# Nanobody design against the RNA signal recognition particle

The target is the RNA signal recognition particle protein from the Parcubacteria group, possibly a single domain of it.

Target sequence: MAKYVDGFVFTVPEKNLSIYKKMAKEASVVWKKFGALDYKECRANNLSPDMHGMKAWSFPKMVKPKQGEEIWFSFIVYKSKKDRDAVNKKVMEYFNKKYANVEMKMPFDMKRFCTAGFTVEVE

Starting nanobody (both chains are numbered sequentially): QVQLVESGGGLVQPGGSLRLSCAASGFTERPLNMAWFRQAPGKEREGVSWLNAMFDYETYVDSVKDRFTISRHNANNTVYLQMNMLKPEDTAIYYCAASSRFFFGKSDKNYTYWGQGTQVTVSS

All structures and binding outcomes here are computer predictions, not measurements.

## Candidate 1

The nanobody's Leu32 to Asp (CDR1) is paired with Tyr57 to Phe (CDR2). Neither original residue has reliable contacts, since the model cannot place the starting design on the target. Predicted binding is weaker, and the start remains the working design. The variant's placement is equally uncertain, so contacts offer no explanation.

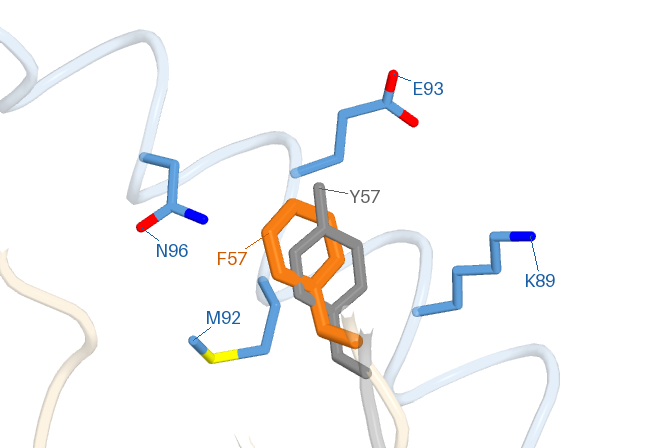
Tyr57 to Phe near target Lys89, Met92, Glu93 and Asn96, with the old side chain gray, the new one orange and target residues blue. Throughout, dashed lines are the polar contacts of just the one model drawn; the discussion ignores those that don't recur across predictions.

## Candidate 2

Asn33 to Trp and Met34 to Val alter neighboring CDR1 residues, neither with a known contact. The modelled interface improves, and this becomes the working design. Trp33 rests against target Met92, while Val34 makes no consistent contact. A broad aromatic ring on methionine may help settle the nanobody, though the mutations are not tested separately.

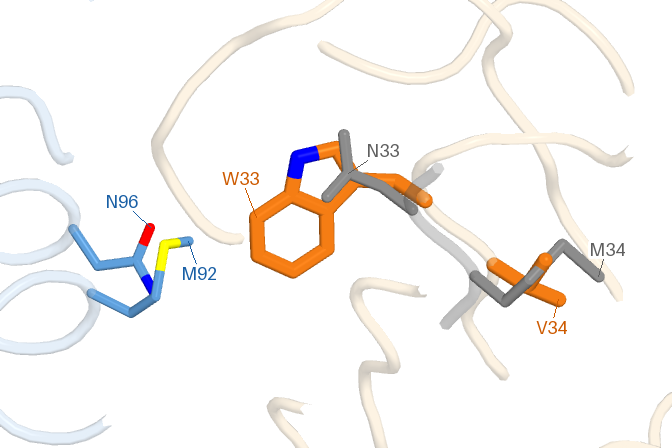
Asn33 to Trp and Met34 to Val, with target Met92 and Asn96.

## Candidate 3

Leu32 to Tyr changes a residue that grazes target Met110, and Phe102 to Leu (CDR3) one that lies against target Met106. Predicted binding is much stronger, and both mutations enter the working design.

Tyr32 packs against target Lys105, Met106 and Met110 and hydrogen bonds to the Met106 backbone. Leu102 contacts target Met104 and Met106 and forms a backbone-to-backbone hydrogen bond with Met104. The nanobody shifts: its Met54 reaches target Met106 and Phe108, and its Glu29 pairs with Lys105, while its Asp56 salt bridge to target Arg84 and some helix contacts disappear. A closer hold on this methionine-rich loop probably outweighs those losses.

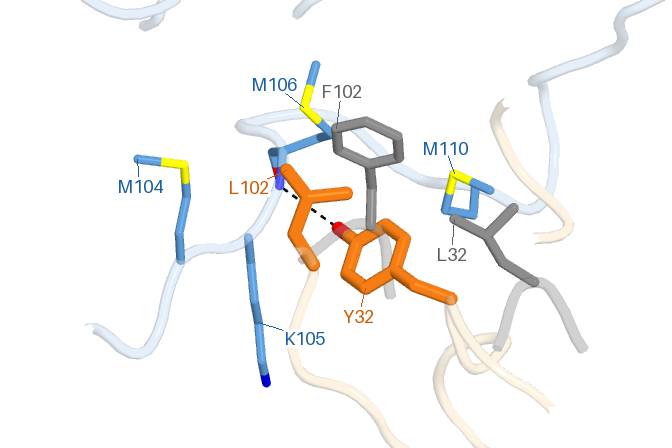
Phe102 to Leu and Leu32 to Tyr, with target Met104, Lys105, Met106 and Met110.

## Candidate 4

The mutations are Asn52 to Gln (CDR2) and Phe104 to Ile (CDR3). Asn52 touches target Met92, and Phe104 hydrogen bonds through its backbone to target Asn96. The pair is predicted to boost binding and is carried forward. Ile104 keeps that bond, and the nanobody's Arg101 now meets target Glu103. However, Gln52 only brushes Met92 and Trp33 leaves it, so the contacts do not clearly explain the gain.

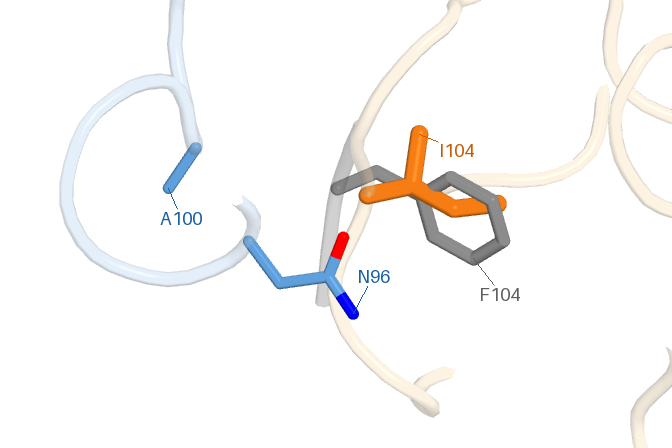
Phe104 to Ile, with target Asn96 and Ala100.

## Candidate 5

Tyr32 to Phe and Leu102 to Ile change the residues holding the target loop from Met104 to Met110. The modelled interface deteriorates sharply, and the working design stays. Phe32 retains only Met110, Ile102 only Met106, and both hydrogen bonds to the loop vanish. The nanobody's Met54 also loses most of its packing. The missing hydroxyl, the branch closer to the backbone, or both may unseat the loop.

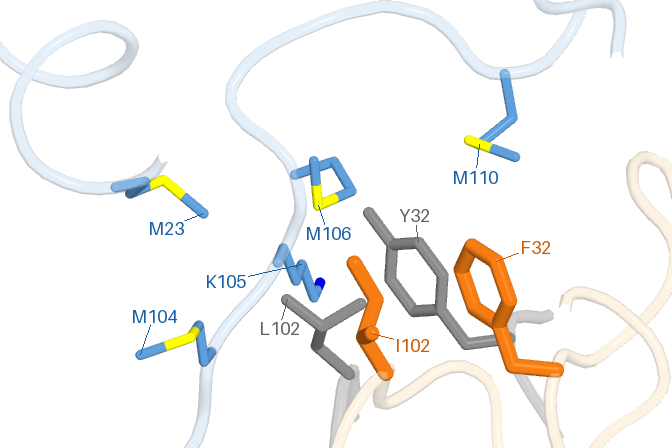
Leu102 to Ile and Tyr32 to Phe, with target Met23, Met104, Lys105, Met106 and Met110.

## Candidate 6

Met54 to Ile (CDR2) comes with Ser100 to Arg (CDR3). Met54 nestles among target Met106, Phe108, Met110 and Phe113, while Ser100 skims target Met104 and Lys105. This candidate is inferior by the score and is dropped. Ile54 preserves the hydrophobic contacts, but Arg100 puts a positive charge beside Lys105, making repulsion the likelier cause.

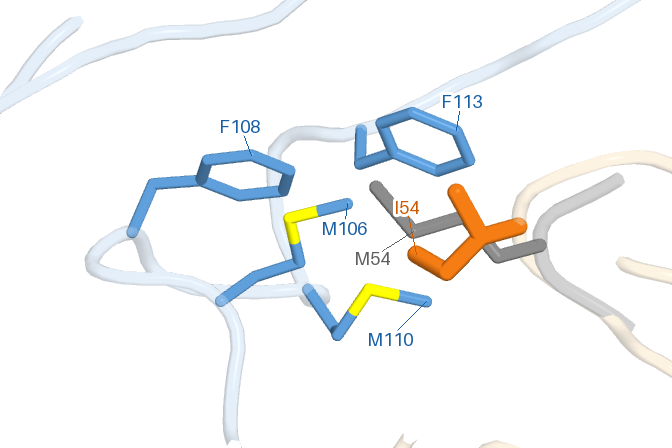
Met54 to Ile, with target Met106, Phe108, Met110 and Phe113.

## Candidate 7

Tyr32 to Met replaces the ring bonded to the target loop. Phe55 to Leu (CDR2) replaces one that sits against target Phe8, Trp31 and Met92. Predicted binding is weaker, so neither is kept. Met32 touches only Met110. Leu55 loses Met92 but keeps the aromatic neighbors and its backbone bond to target Arg84. Reduced packing at either position, or the lost tyrosine hydrogen bond, could be responsible.

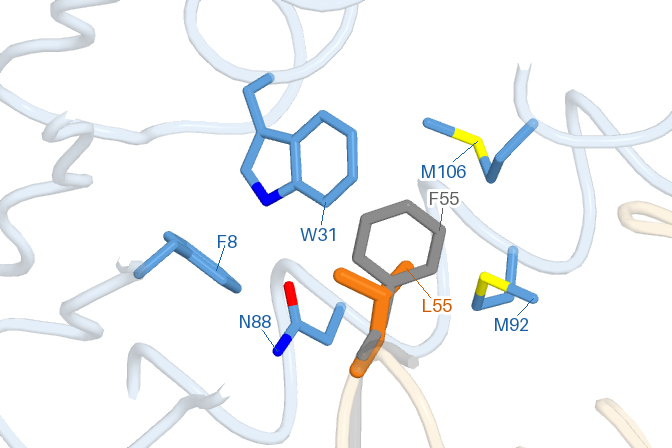
Phe55 to Leu, with target Phe8, Trp31, Asn88, Met92 and Met106.

## Candidate 8

Ser100 to Gly and Arg101 to Asp are both in CDR3. Ser100 has only glancing contacts, whereas Arg101 lies along target Glu103 and hydrogen bonds to the backbone of target Ala100. The pair is predicted to diminish binding greatly and is discarded. The model can no longer place the nanobody reliably. Aspartate may repel Glu103, and glycine may make CDR3 too flexible.

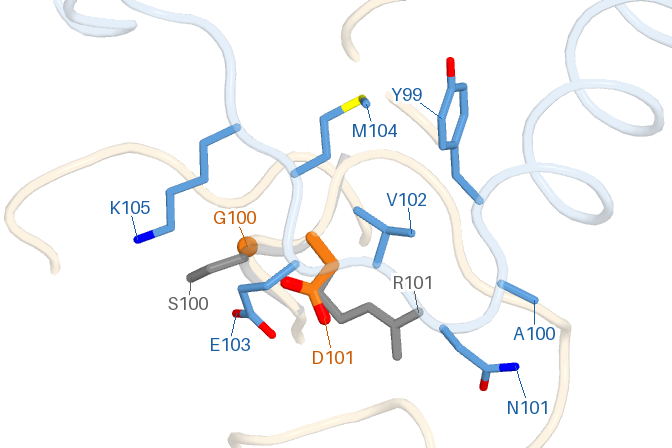
Arg101 to Asp and Ser100 to Gly, laid onto the earlier design's pose, with target Tyr99 through Lys105.

## Candidate 9

Tyr32 to Leu and Met54 to Leu change residues that share target Met106 and Met110 as partners. The result is far inferior by the score, leaving the working design unchanged. Leu32 just grazes Met110, Leu54 keeps only Phe113, and the nanobody's Asp56 and Arg101 lose their hydrogen bonds. Without the tyrosine, the target loop may no longer be held against position 54.

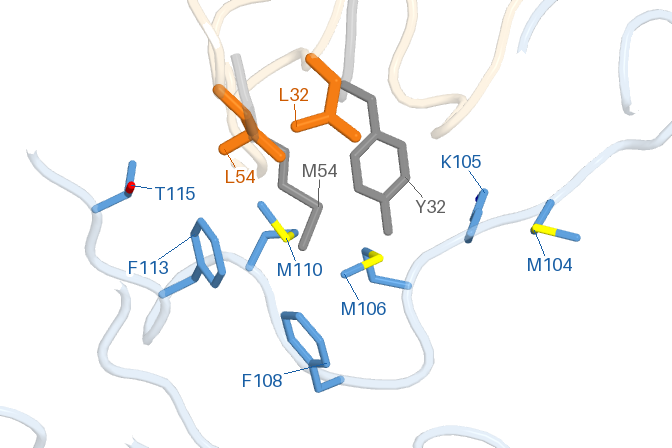
Met54 to Leu and Tyr32 to Leu, with target Met104, Lys105, Met106, Phe108, Met110 and Phe113.

## Candidate 10

Tyr57 to Trp enlarges a ring lying on the target helix at Asn88, Lys89 and Met92. Arg101 to Tyr changes the partner of target Ala100 and Glu103. The modelled interface deteriorates, and the candidate is set aside. Trp57 finds no new partners. Tyr101 hydrogen bonds to Glu103 and touches Lys105 but gives up the Ala100 bond. Losing that bond and the positive charge near Glu103 may account for the decline.

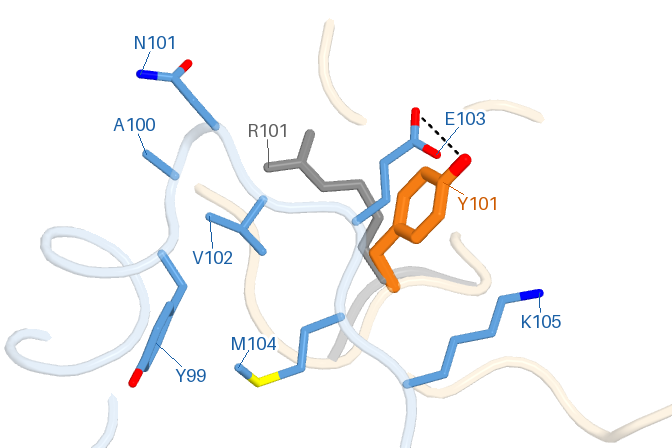
Arg101 to Tyr, with target Tyr99 through Lys105.

## Candidate 11

Phe55 to Lys alters the residue against target Phe8, Trp31 and Met92, and Ile104 to Val shortens the one bonded to target Asn96. Predicted binding is much weaker, and the working design stands. Both positions keep their backbone hydrogen bonds, but Lys55 loses all the phenylalanine's packing, and the nanobody's Phe103 leaves Met92. A charged side chain probably suits this hydrophobic patch poorly.

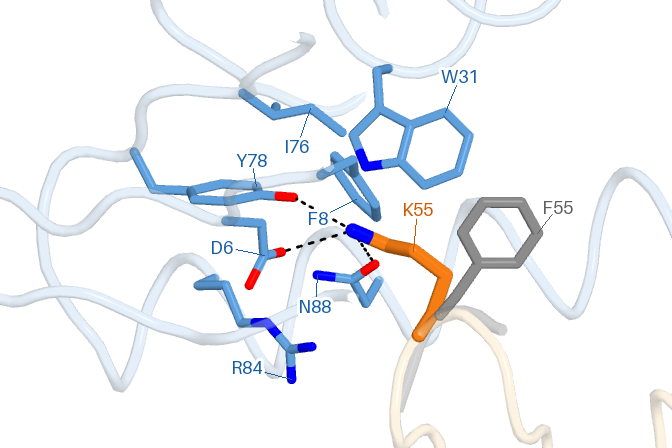
Phe55 to Lys, with target Asp6, Phe8, Trp31, Ile76, Tyr78, Arg84 and Asn88.

## Candidate 12

Tyr32 to Ser accompanies Ile104 to Tyr. The original residues hydrogen bond to target Met106 and Asn96, respectively. The modelled interface deteriorates steeply, so both mutations are dropped. Ser32 has no stable contact. Tyr104 keeps the Asn96 bond and reaches target Ala100, whose bond to Arg101 disappears. Serine's hydroxyl is probably on too short a side chain to stand in for tyrosine's.

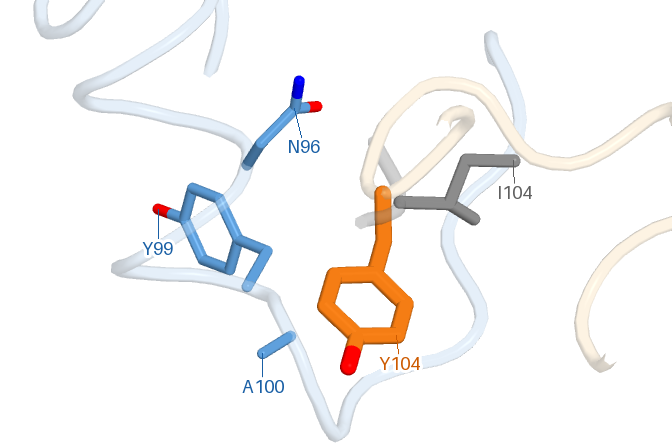
Ile104 to Tyr, with target Asn96, Tyr99 and Ala100.

## Candidate 13

Met54 to Leu, in the hydrophobic cluster around target Phe108, is now combined with Ile104 to Ala, beside target Asn96. Predicted binding is essentially unchanged, and the working design is retained. Leu54 keeps all the methionine's partners, Ala104 only skims Asn96, and Arg101 gains a salt bridge to target Glu103. Leucine thus appears tolerated at 54, which points to the loss of Tyr32 as the main problem in candidate 9.

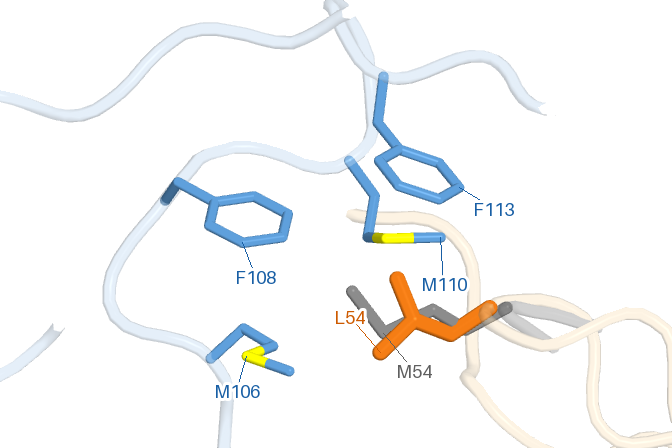
Met54 to Leu, with target Met106, Phe108, Met110 and Phe113.

## Candidate 14

Leu102 to Ala and Phe103 to Pro change the middle of CDR3. Leu102 holds target Met104 and Met106, while Phe103 sits among target Met92, Phe95, Asn96, Tyr99 and Met104. These mutations are predicted to diminish binding severely and are not kept. No dependable placement remains. Both remove hydrophobic bulk, and proline may also distort the backbone that pairs with Met104.

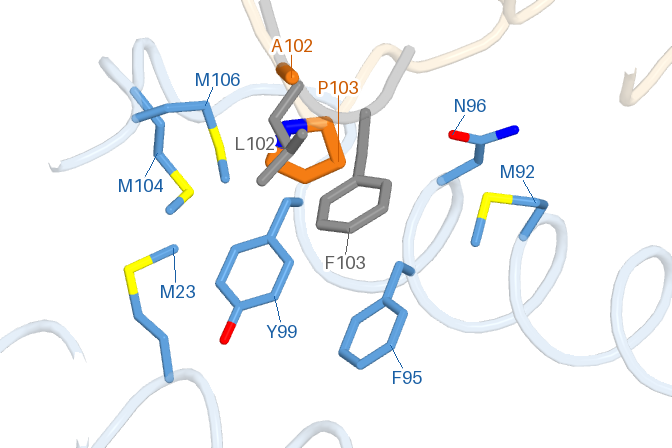
Phe103 to Pro and Leu102 to Ala, with target Met92, Phe95, Asn96, Tyr99, Met104 and Met106.

## Candidate 15

Glu29 to Thr and Tyr32 to Ser both lie in CDR1. Glu29 now just brushes target Phe108, while Tyr32 spans Lys105, Met106 and Met110. The candidate is far inferior by the score and is discarded. Thr29 picks up Met110, but Ser32 hardly reaches Met106. As in candidate 12, losing the tyrosine's ring and hydrogen bond is the likely cost.

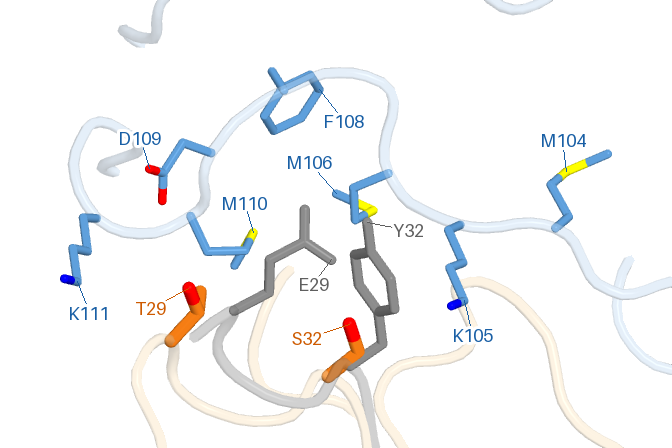
Tyr32 to Ser and Glu29 to Thr, with target Lys105, Met106, Phe108 and Met110.

## Candidate 16

Ala53 to Leu and Tyr57 to Asn are both in CDR2. Ala53 lightly touches target Thr115, and Tyr57 covers target Asn88, Lys89 and Met92. Predicted binding is weaker, and the working design stays. Leu53 makes no lasting contact and Asn57 keeps only Met92, suggesting that asparagine is too small to cover this helix face.

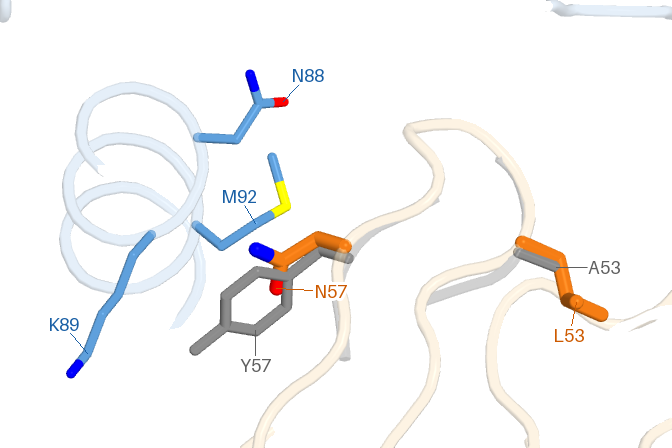
Tyr57 to Asn and Ala53 to Leu, with target Asn88, Lys89 and Met92.

## The best design

Candidate 4 is the best overall, carrying Leu32 to Tyr, Asn33 to Trp, Met34 to Val, Asn52 to Gln, Phe102 to Leu and Phe104 to Ile. Its predicted binding is much stronger than the start's, although confidence in the modelled interface is only moderate.

Final sequence: QVQLVESGGGLVQPGGSLRLSCAASGFTERPYWVAWFRQAPGKEREGVSWLQAMFDYETYVDSVKDRFTISRHNANNTVYLQMNMLKPEDTAIYYCAASSRLFIGKSDKNYTYWGQGTQVTVSS

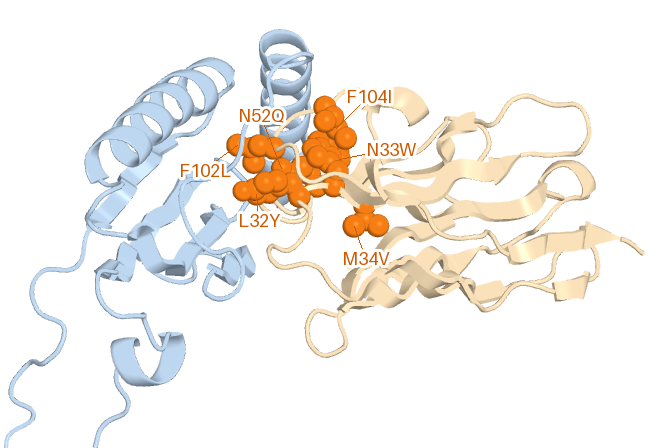
The whole final complex, with the target pale blue, the nanobody pale orange and side chains that differ from the start as orange spheres.

## What this target favors

The predictions favor hydrophobic packing, secured by hydrogen bonds involving backbone atoms, on the target's Met104 to Met110 loop and the helix around Met92. Mutations come in pairs, so individual preferences are inferences.

On the loop, the clearest preference is tyrosine at nanobody position 32, supplying both a ring and a bond to Met106. Every candidate replacing it fares worse. Leucine is favored at 102, against target Met104, and methionine or leucine at 54, beside target Phe108 and Phe113.

Around the helix, the predictions favor aromatic side chains: Phe55 against target Phe8, Trp31 and Met92, Tyr57 along Asn88 and Lys89, and Phe103 between helix and loop. Arg101 suits target Ala100 and Glu103. Nanobody Asp56 and Ile104 bond through their backbones, and 104 appears to tolerate a smaller side chain.

The predictions argue against charge at 55, positive charge at 100 near target Lys105, negative charge at 101 near target Glu103, and small side chains at 32, 57, 102 or 103.